# Mutating a minibinder against a bacterial phosphatase-like domain

The target is a bacterial protein annotated as containing a beta-lactamase hydrolase-like, phosphatase-like domain. Its binding site spans a helical face, with both hydrophobic and charged side chains, and a neighbouring patch made largely of loops.

Target sequence: MTIPRIEDVRNFRQADERLITCGQPSEAQLAAARTAGVGVVINLALHNDPRYSLADERGSVEALGLTYRHIPVQFGRPAESDLLAFFDAMEEAGDRYVLVHCAANYRVTAFLGLYRHSRQGWSVERAFELMDSVWTPDRVWTDFIASMLAKHRG

The starting binder has 73 residues, forming two helices and an acidic tail: NRRRLRRKIRKLIDEIRGAAKALRQALREAGGDRRQARDVIEFLIRYLIRFGEKLLRQLLNGDDDDDDDDEAQ

Predicted structure:
């Protein structure tokens, strides 16, 4: 019997000591995240495809005693309002250990780069290093990031 | 082969044009702020370099890895 590990989730990254980013965890992997000390789960996936989504991720996360935030981001059409909601969720989490996920850590690493730049003052180079380790954004996401950098000062 | 090279060149040209359009639009949104303009320019330059490196790897290896998963959500 294999013990499920949060580190085995698709594109897992320990983004800092109190922040995990990854693709979609299983219910067992969410329980492993709780055991590791995670207190907040933020989901940026649409979470509407039963082949890859959990049946009731909110229920599963809350049954573990964790705070859950769902900000469904359309991969083909990310919106500024989604980004601002993500900023609020990160700041509401405070000092708690946070897991942020989507399907593949694509949306998450793009949003995190913007957060680290615009709200935490990181340089562009440093803010997007994590994203660069996971994927190269397409034209839609490149245009979105450029627009958000123009609107939200770092 | 000559057709693969032409497609890669066209793809690169299209990305440069797309980046230039994105830059013009972002600069209008920044409203003349020099720091925001610099950040946008820096990001787009880094992206074009990475895109060009990806295309070069594809040409050298013969790979064509434009395949995106449906689950990249």

All structures and effects on binding described here are computed by a model, not measured. Each variant is built on, and compared with, the current lead, initially the starting binder. Mutations are always in the binder, while three-letter residue names refer to the target unless marked otherwise.

## 1. Positions 30, 35, 42 and 71

Mutating alanine 30 to isoleucine, arginine 35 to lysine, glutamate 42 to proline and glutamate 71 to arginine is predicted to be very harmful. The tail's new arginine reaches Phe75 and Tyr106, but the helices lose contacts with Val124, Ser147, Ala150 and Lys151. Proline may also distort helix 2.

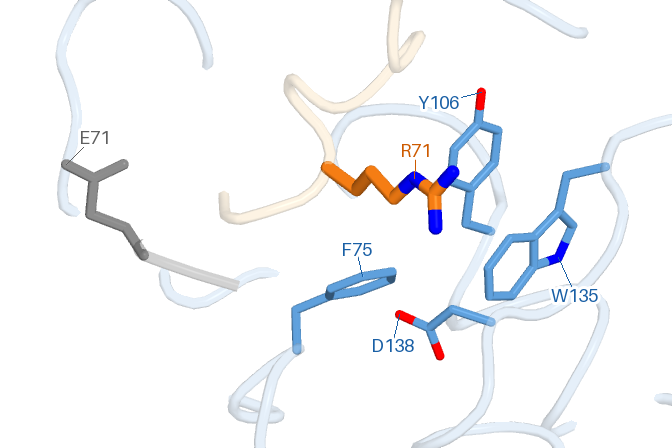
Glutamate 71 to arginine near Phe75 and Tyr106, with the old binder laid onto the new pose (old side chain gray, new orange, target blue). Only one of the repeated predictions is pictured each time, with dashes for its possible hydrogen bonds; the discussion ignores those that don't recur across predictions.

## 2. Positions 42 and 71

Glutamate 42 to lysine with glutamate 71 to isoleucine leaves predicted affinity about unchanged, and neither is kept. Lysine removes a like charge beside Glu125 but finds no stable partner. Isoleucine rests against Phe75, Ala104 and Tyr106, a gain perhaps offset by positions 42 and 43 leaving Val124.

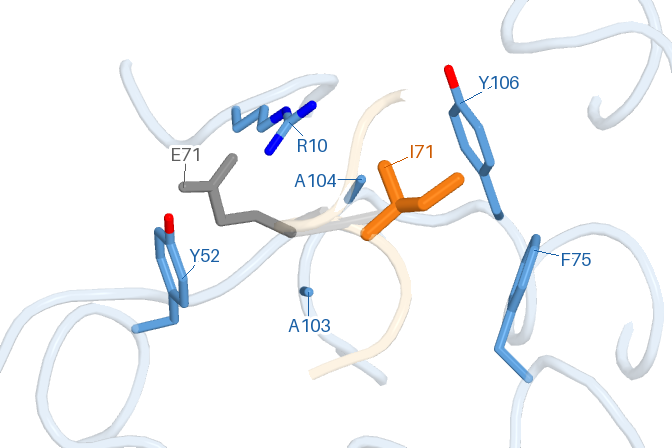
Glutamate 71 to isoleucine beside Phe75, Ala104 and Tyr106.

## 3. Positions 70 and 71

With aspartate 70 to glutamate and glutamate 71 to alanine, predicted affinity increases, and this variant becomes the current lead. Previously unengaged, position 70 now forms a salt bridge with Arg10 and lies against Tyr52. The alanine meets Tyr106, and its backbone hydrogen-bonds to Arg107. Binder Asp68 also engages Arg10 and Tyr106, suggesting a better anchored tail.

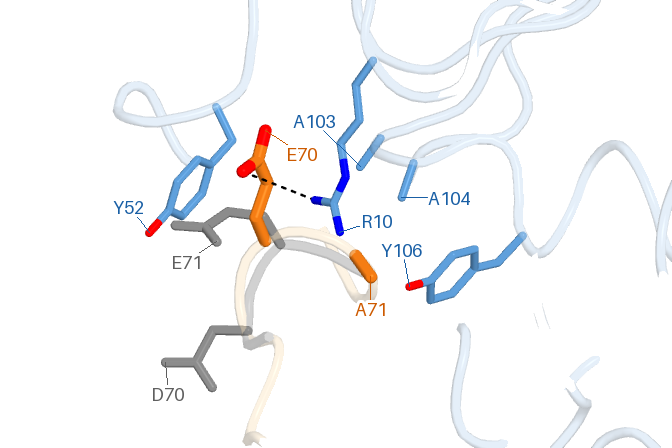
Aspartate 70 to glutamate and glutamate 71 to alanine near Arg10, Tyr52 and Tyr106.

## 4. Positions 26 and 46

Alanine 26 to methionine plus arginine 46 to lysine ranks far lower. Lysine keeps the Asp132 salt bridge but leaves Glu125, and methionine only grazes Ala150. Binder Glu29 loses its hydrogen bond to Ser147, possibly because the larger residue at 26 displaces helix 1.

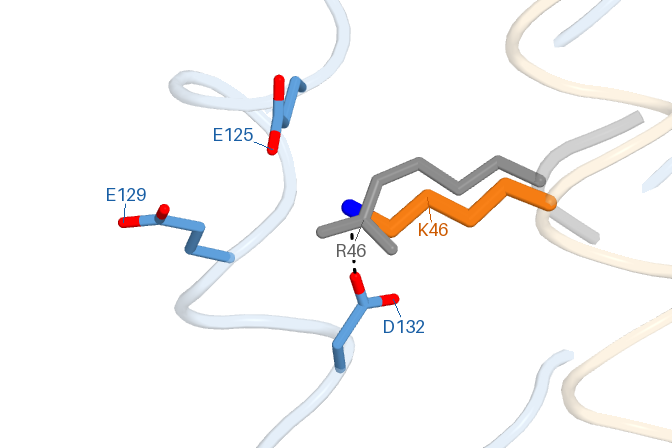
Arginine 46 to lysine near Glu125, Glu129 and Asp132.

## 5. Positions 42 and 43

Changing glutamate 42 to aspartate and phenylalanine 43 to aspartate makes binding much less likely, by the model, which cannot place the binder reliably. The phenylalanine occupied a hydrophobic pocket lined by Val124, Phe128, Ile145 and Leu149. Burying a carboxylate there would probably be costly.

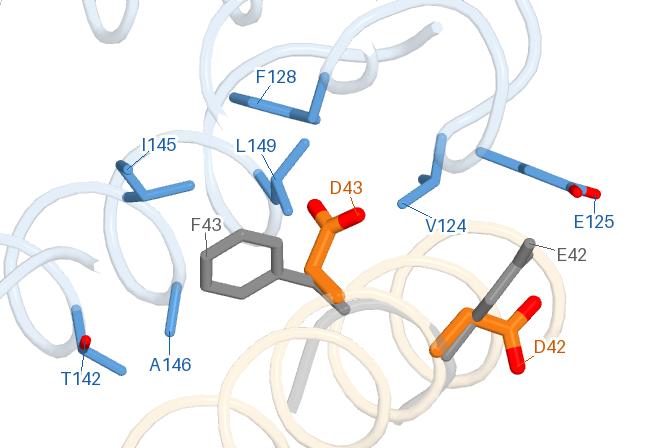
Glutamate 42 to aspartate and phenylalanine 43 to aspartate, laid onto the earlier pose near Val124, Glu125 and Phe128.

## 6. Positions 2 and 47

Arginine 2 to proline with tyrosine 47 to serine is predicted to boost binding, and both pass into the current lead. Position 2 has no lasting target contact either way. Serine gives up the tyrosine's packing on Thr136 and Pro137 and only brushes Thr142. Binder Lys54 now reaches Thr136, but binder Arg46 loses its Asp132 salt bridge, so the contacts do not readily explain the gain.

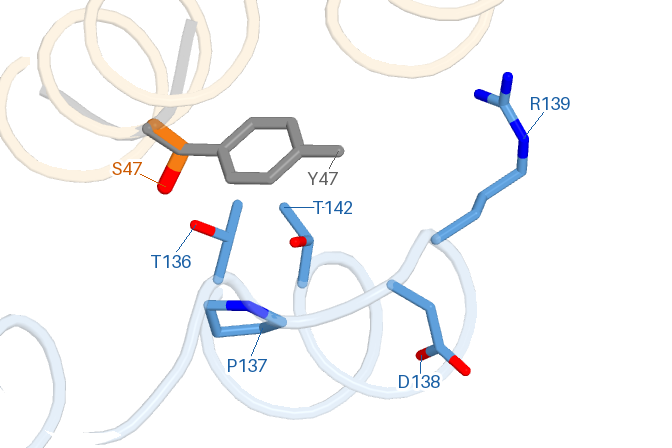
Tyrosine 47 to serine near Thr136, Pro137 and Thr142.

## 7. Positions 15, 26, 40 and 44

Predicted affinity decreases sharply with glutamate 15 to glutamine, alanine 26 to valine, valine 40 to serine and leucine 44 to methionine. Glutamine forfeits the Arg139 salt bridge, while serine trades nonpolar packing on Leu149 and Ala150 for hydrogen bonds to the target backbone. Methionine still meets Ala146. Enlarging position 26 again coincides with losing the Ser147 hydrogen bond.

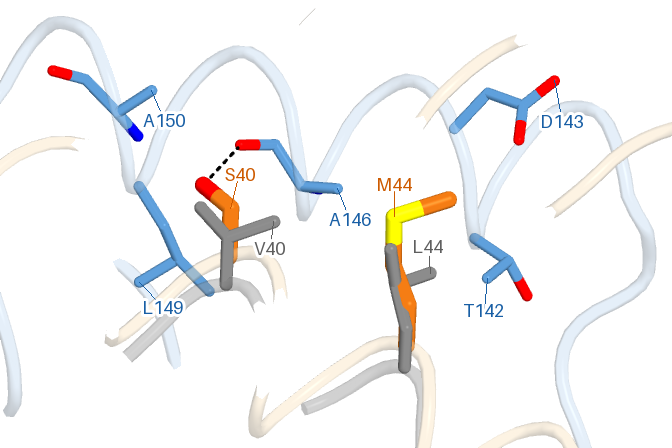
Valine 40 to serine and leucine 44 to methionine near Ala146, Leu149 and Ala150.

## 8. Positions 43 and 70

Phenylalanine 43 to isoleucine with glutamate 70 to aspartate is predicted to diminish binding greatly. Aspartate retains both Arg10 and Tyr52, whereas isoleucine gains Ala146 but loses Val124 and Thr142. Poorer filling of the pocket is the likelier cause.

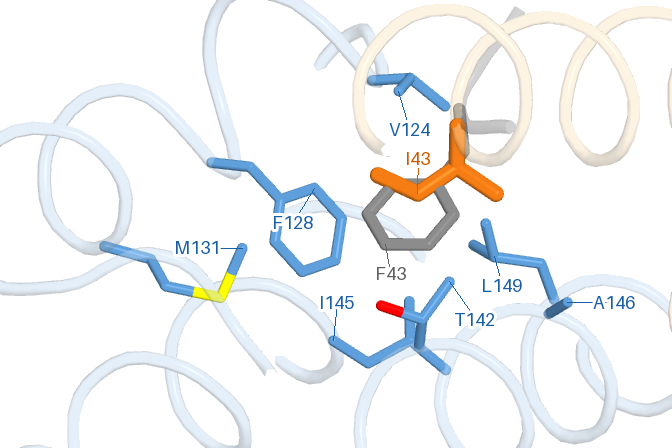
Phenylalanine 43 to isoleucine among Val124, Phe128, Ile145 and Leu149.

## 9. Positions 19, 36, 42 and 50

The variant carrying alanine 19 to threonine, glutamine 36 to alanine, glutamate 42 to arginine and arginine 50 to asparagine ranks higher and becomes the current lead. Threonine adds a hydrogen bond to Arg139, and arginine turns a like-charge pairing with Glu125 into a salt bridge. Alanine replaces a hydrogen bond to the Ala150 backbone with packing. Asparagine hydrogen-bonds to Asp132, whose salt bridge passes from position 50 to binder Arg46. The individual contributions cannot be separated.

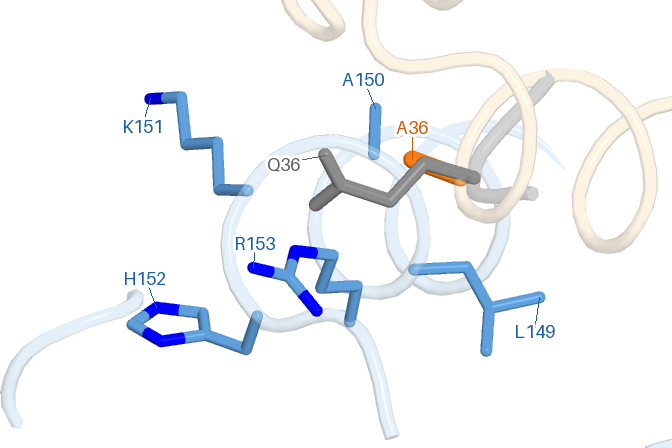
Glutamine 36 to alanine beside Ala150 and Arg153.

## 10. Positions 18, 43, 70 and 71

Glycine 18 to aspartate, phenylalanine 43 to methionine, glutamate 70 to leucine and alanine 71 to isoleucine are together predicted to be very harmful. Methionine reaches only Ile145 and Leu149 in the pocket, and leucine cannot form the Arg10 salt bridge. New packing by aspartate on Arg139 and isoleucine on Phe75 apparently fails to compensate.

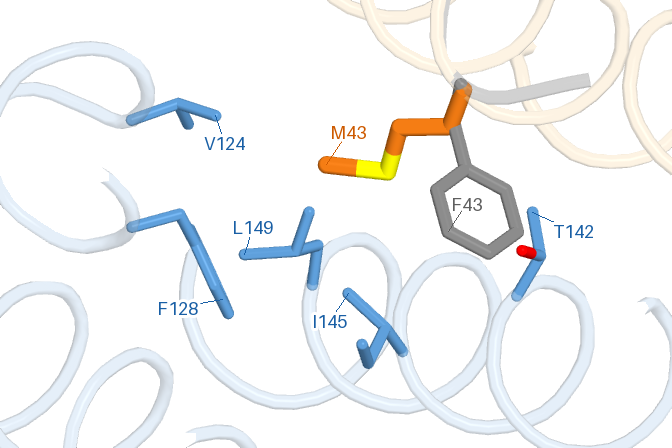
Phenylalanine 43 to methionine near Phe128, Ile145 and Leu149, with the old binder laid onto the new pose.

## 11. Positions 30 and 70

Alanine 30 to tryptophan with glutamate 70 to valine lowers predicted affinity. Valine lies against Arg10, Tyr52 and Ala103 but offers no charge. Tryptophan makes less contact with Ala150 than alanine did, and binder Ala26 leaves Ala146, suggesting that bulk disturbs the seating of helix 1.

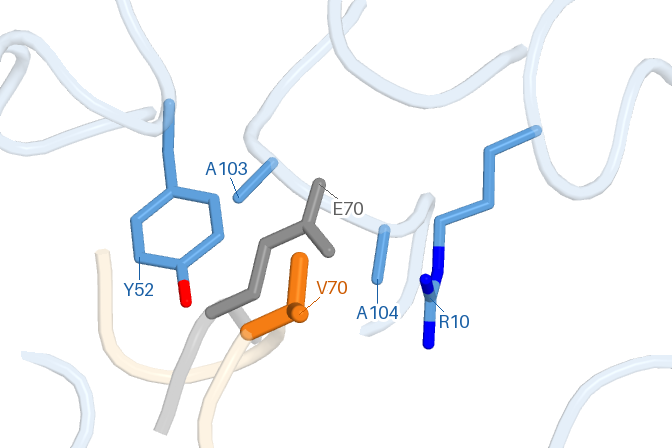
Glutamate 70 to valine near Arg10, Tyr52 and Ala103.

## 12. Positions 22 and 35

Mutating alanine 22 to tyrosine and arginine 35 to glutamine makes binding less likely, by the model. Tyrosine settles against Asp143, and glutamine replaces a like charge near Arg153 with a hydrogen bond. Although binder Glu29 loses packing on Ser147, the contacts do not clearly account for the decline.

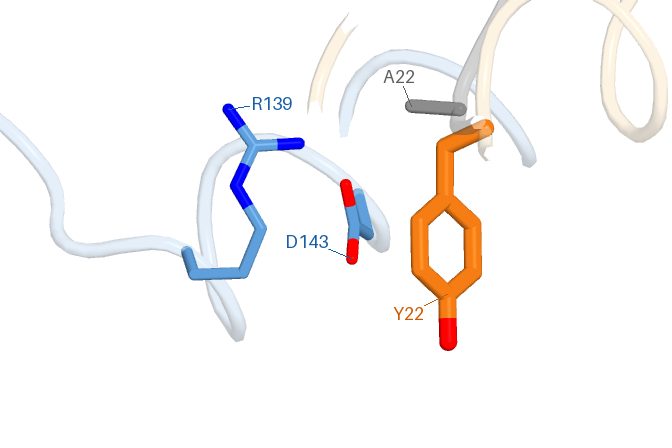
Alanine 22 to tyrosine near Arg139 and Asp143.

## 13. Positions 19, 40, 47 and 73

Threonine 19 to aspartate, valine 40 to tryptophan, serine 47 to tyrosine and glutamine 73 to leucine give a variant that ranks far lower, with no trustworthy binding arrangement. Before mutation, these positions met Arg139, Leu149, Thr142 and Tyr52, respectively. Tryptophan may be too large for the valine's space against Leu149 and Ala150, though this remains speculative.

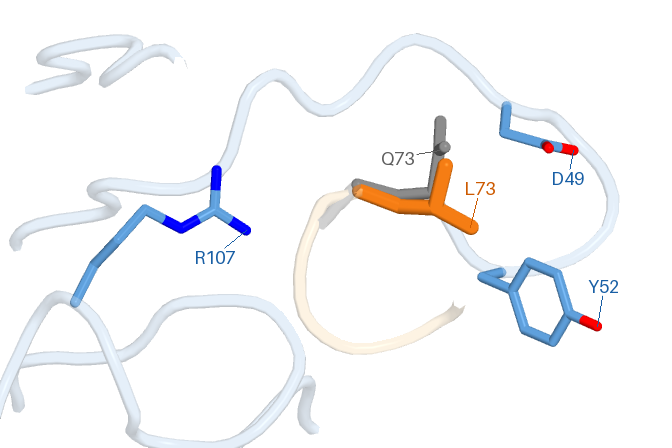
Glutamine 73 to leucine near Asp49, Tyr52 and Arg107.

## 14. Positions 36 and 44

Alanine 36 to leucine plus leucine 44 to phenylalanine is predicted to diminish binding. Both keep their partners, and phenylalanine adds Thr142. However, helix 1 loses packing on Ser147, Ala150 and Lys151, as though the added bulk on helix 2 lifts it away.

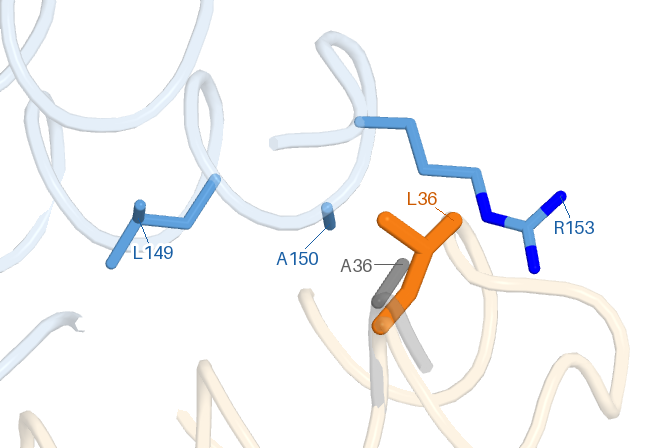
Alanine 36 to leucine beside Leu149, Ala150 and Arg153.

## 15. Positions 42, 47, 50 and 71

Predicted affinity decreases with arginine 42 to glutamate, serine 47 to tyrosine, asparagine 50 to arginine and alanine 71 to glutamate, all returns to starting residues. Tyrosine regains Thr136 and Pro137, while positions 50 and 71 form salt bridges with Asp132 and Arg107. The renewed like charge at Glu125 and lost packing by binder Lys54, Glu70 and Ala72 may outweigh these gains.

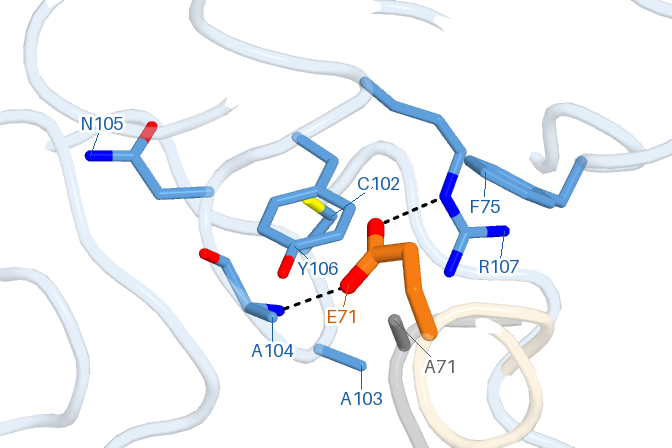
Alanine 71 to glutamate near Phe75, Ala104, Tyr106 and Arg107.

## 16. Positions 19, 33, 54 and 72

Combining threonine 19 to serine, aspartate 33 to alanine, lysine 54 to arginine and alanine 72 to valine is predicted to be harmful. Serine and valine preserve the contacts with Arg139 and Phe75. The loss of the Arg153 salt bridge at position 33 and looser contact with Thr136 at 54 are plausible causes.

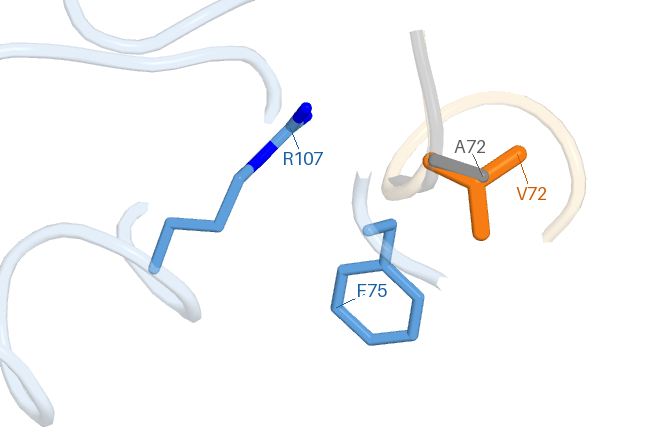
Alanine 72 to valine near Phe75 and Arg107.

## 17. Positions 29, 35, 43 and 70

A variant with glutamate 29 to leucine, arginine 35 to lysine, phenylalanine 43 to leucine and glutamate 70 to glutamine ranks lower. Leucine at 43 covers most of the pocket, but leucine at 29 loses the Ser147 hydrogen bond and Lys151 contact. Lysine only skims His117 and Gly154, and glutamine reduces the Arg10 salt bridge to a hydrogen bond. These polar losses may contribute.

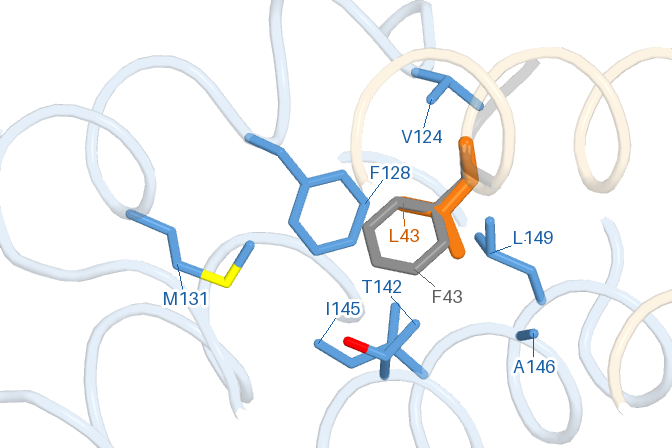
Phenylalanine 43 to leucine among Val124, Phe128, Ile145 and Leu149.

## 18. Positions 15, 46, 70 and 73

Glutamate 15 to aspartate, arginine 46 to tryptophan, glutamate 70 to phenylalanine and glutamine 73 to histidine produce a large fall in predicted affinity. Aspartate and histidine retain the earlier contacts. Tryptophan and phenylalanine replace salt bridges to Asp132 and Arg10 with packing, and binder Asp68 also releases Arg10. Aromatic rings appear poor substitutes for these charge pairs.

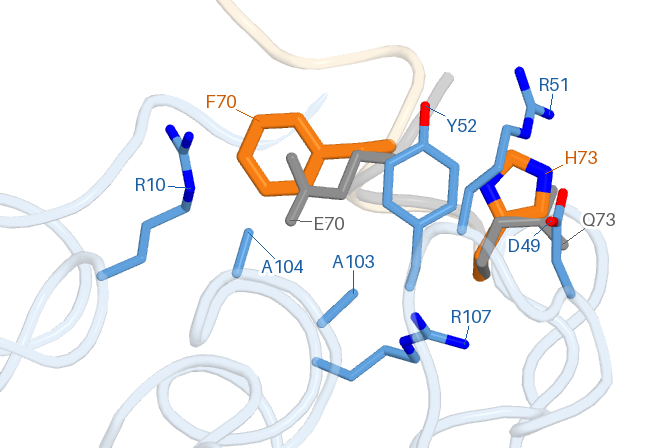
Glutamate 70 to phenylalanine and glutamine 73 to histidine near Arg10, Asp49 and Tyr52.

## The resulting design

The best design is variant 9, which also carries the mutations of variants 3 and 6. It ranks far higher than the starting binder, and its predicted interface is confident.

Final sequence: NPRRLRRKIRKLIDEIRGTAKALRQALREAGGDRRAARDVIRFLIRSLINFGEKLLRQLLNGDDDDDDDEAAQ

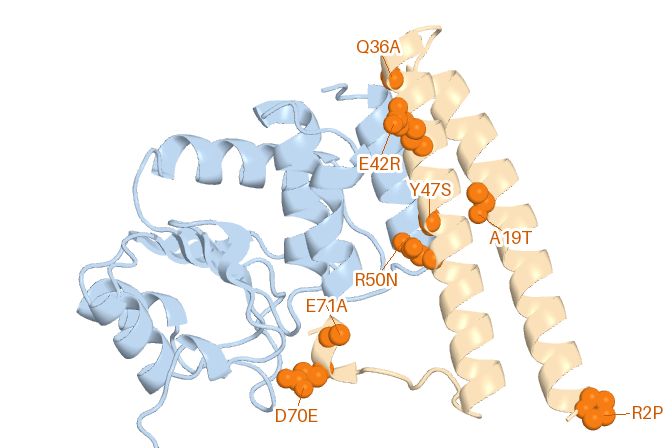
The whole complex, with the target pale blue, the binder pale orange and side chains that differ from the start as orange spheres.

## What the predictions favor

Since every variant combines mutations, preferences at single positions are inferences. The predictions favor binder Phe43 in the pocket around Phe128, Ile145 and Leu149, flanked by moderately sized hydrophobic residues at 40 and 44. Alanines at 26, 30 and 36 appear to let the helices sit close to Ala146 and Ala150.

Around this core, they favor complementary charges: binder acids at 15 for Arg139 and at 33 for Arg153, and arginines at 42 and 46 for Glu125 and Asp132. Binder Thr19, Glu29 and Asn50 supply hydrogen bonds to Arg139, Ser147 and Asp132. In the tail, acids at 68 and 70 pair with Arg10, while the backbone at 71 and 73 bonds to Arg107, Leu46 and His47.

The model argues against charged or smaller side chains at 43, bulk where the helices approach the target's alanines, and hydrophobic replacements for salt bridges. Extra contacts alone do not ensure higher predicted affinity.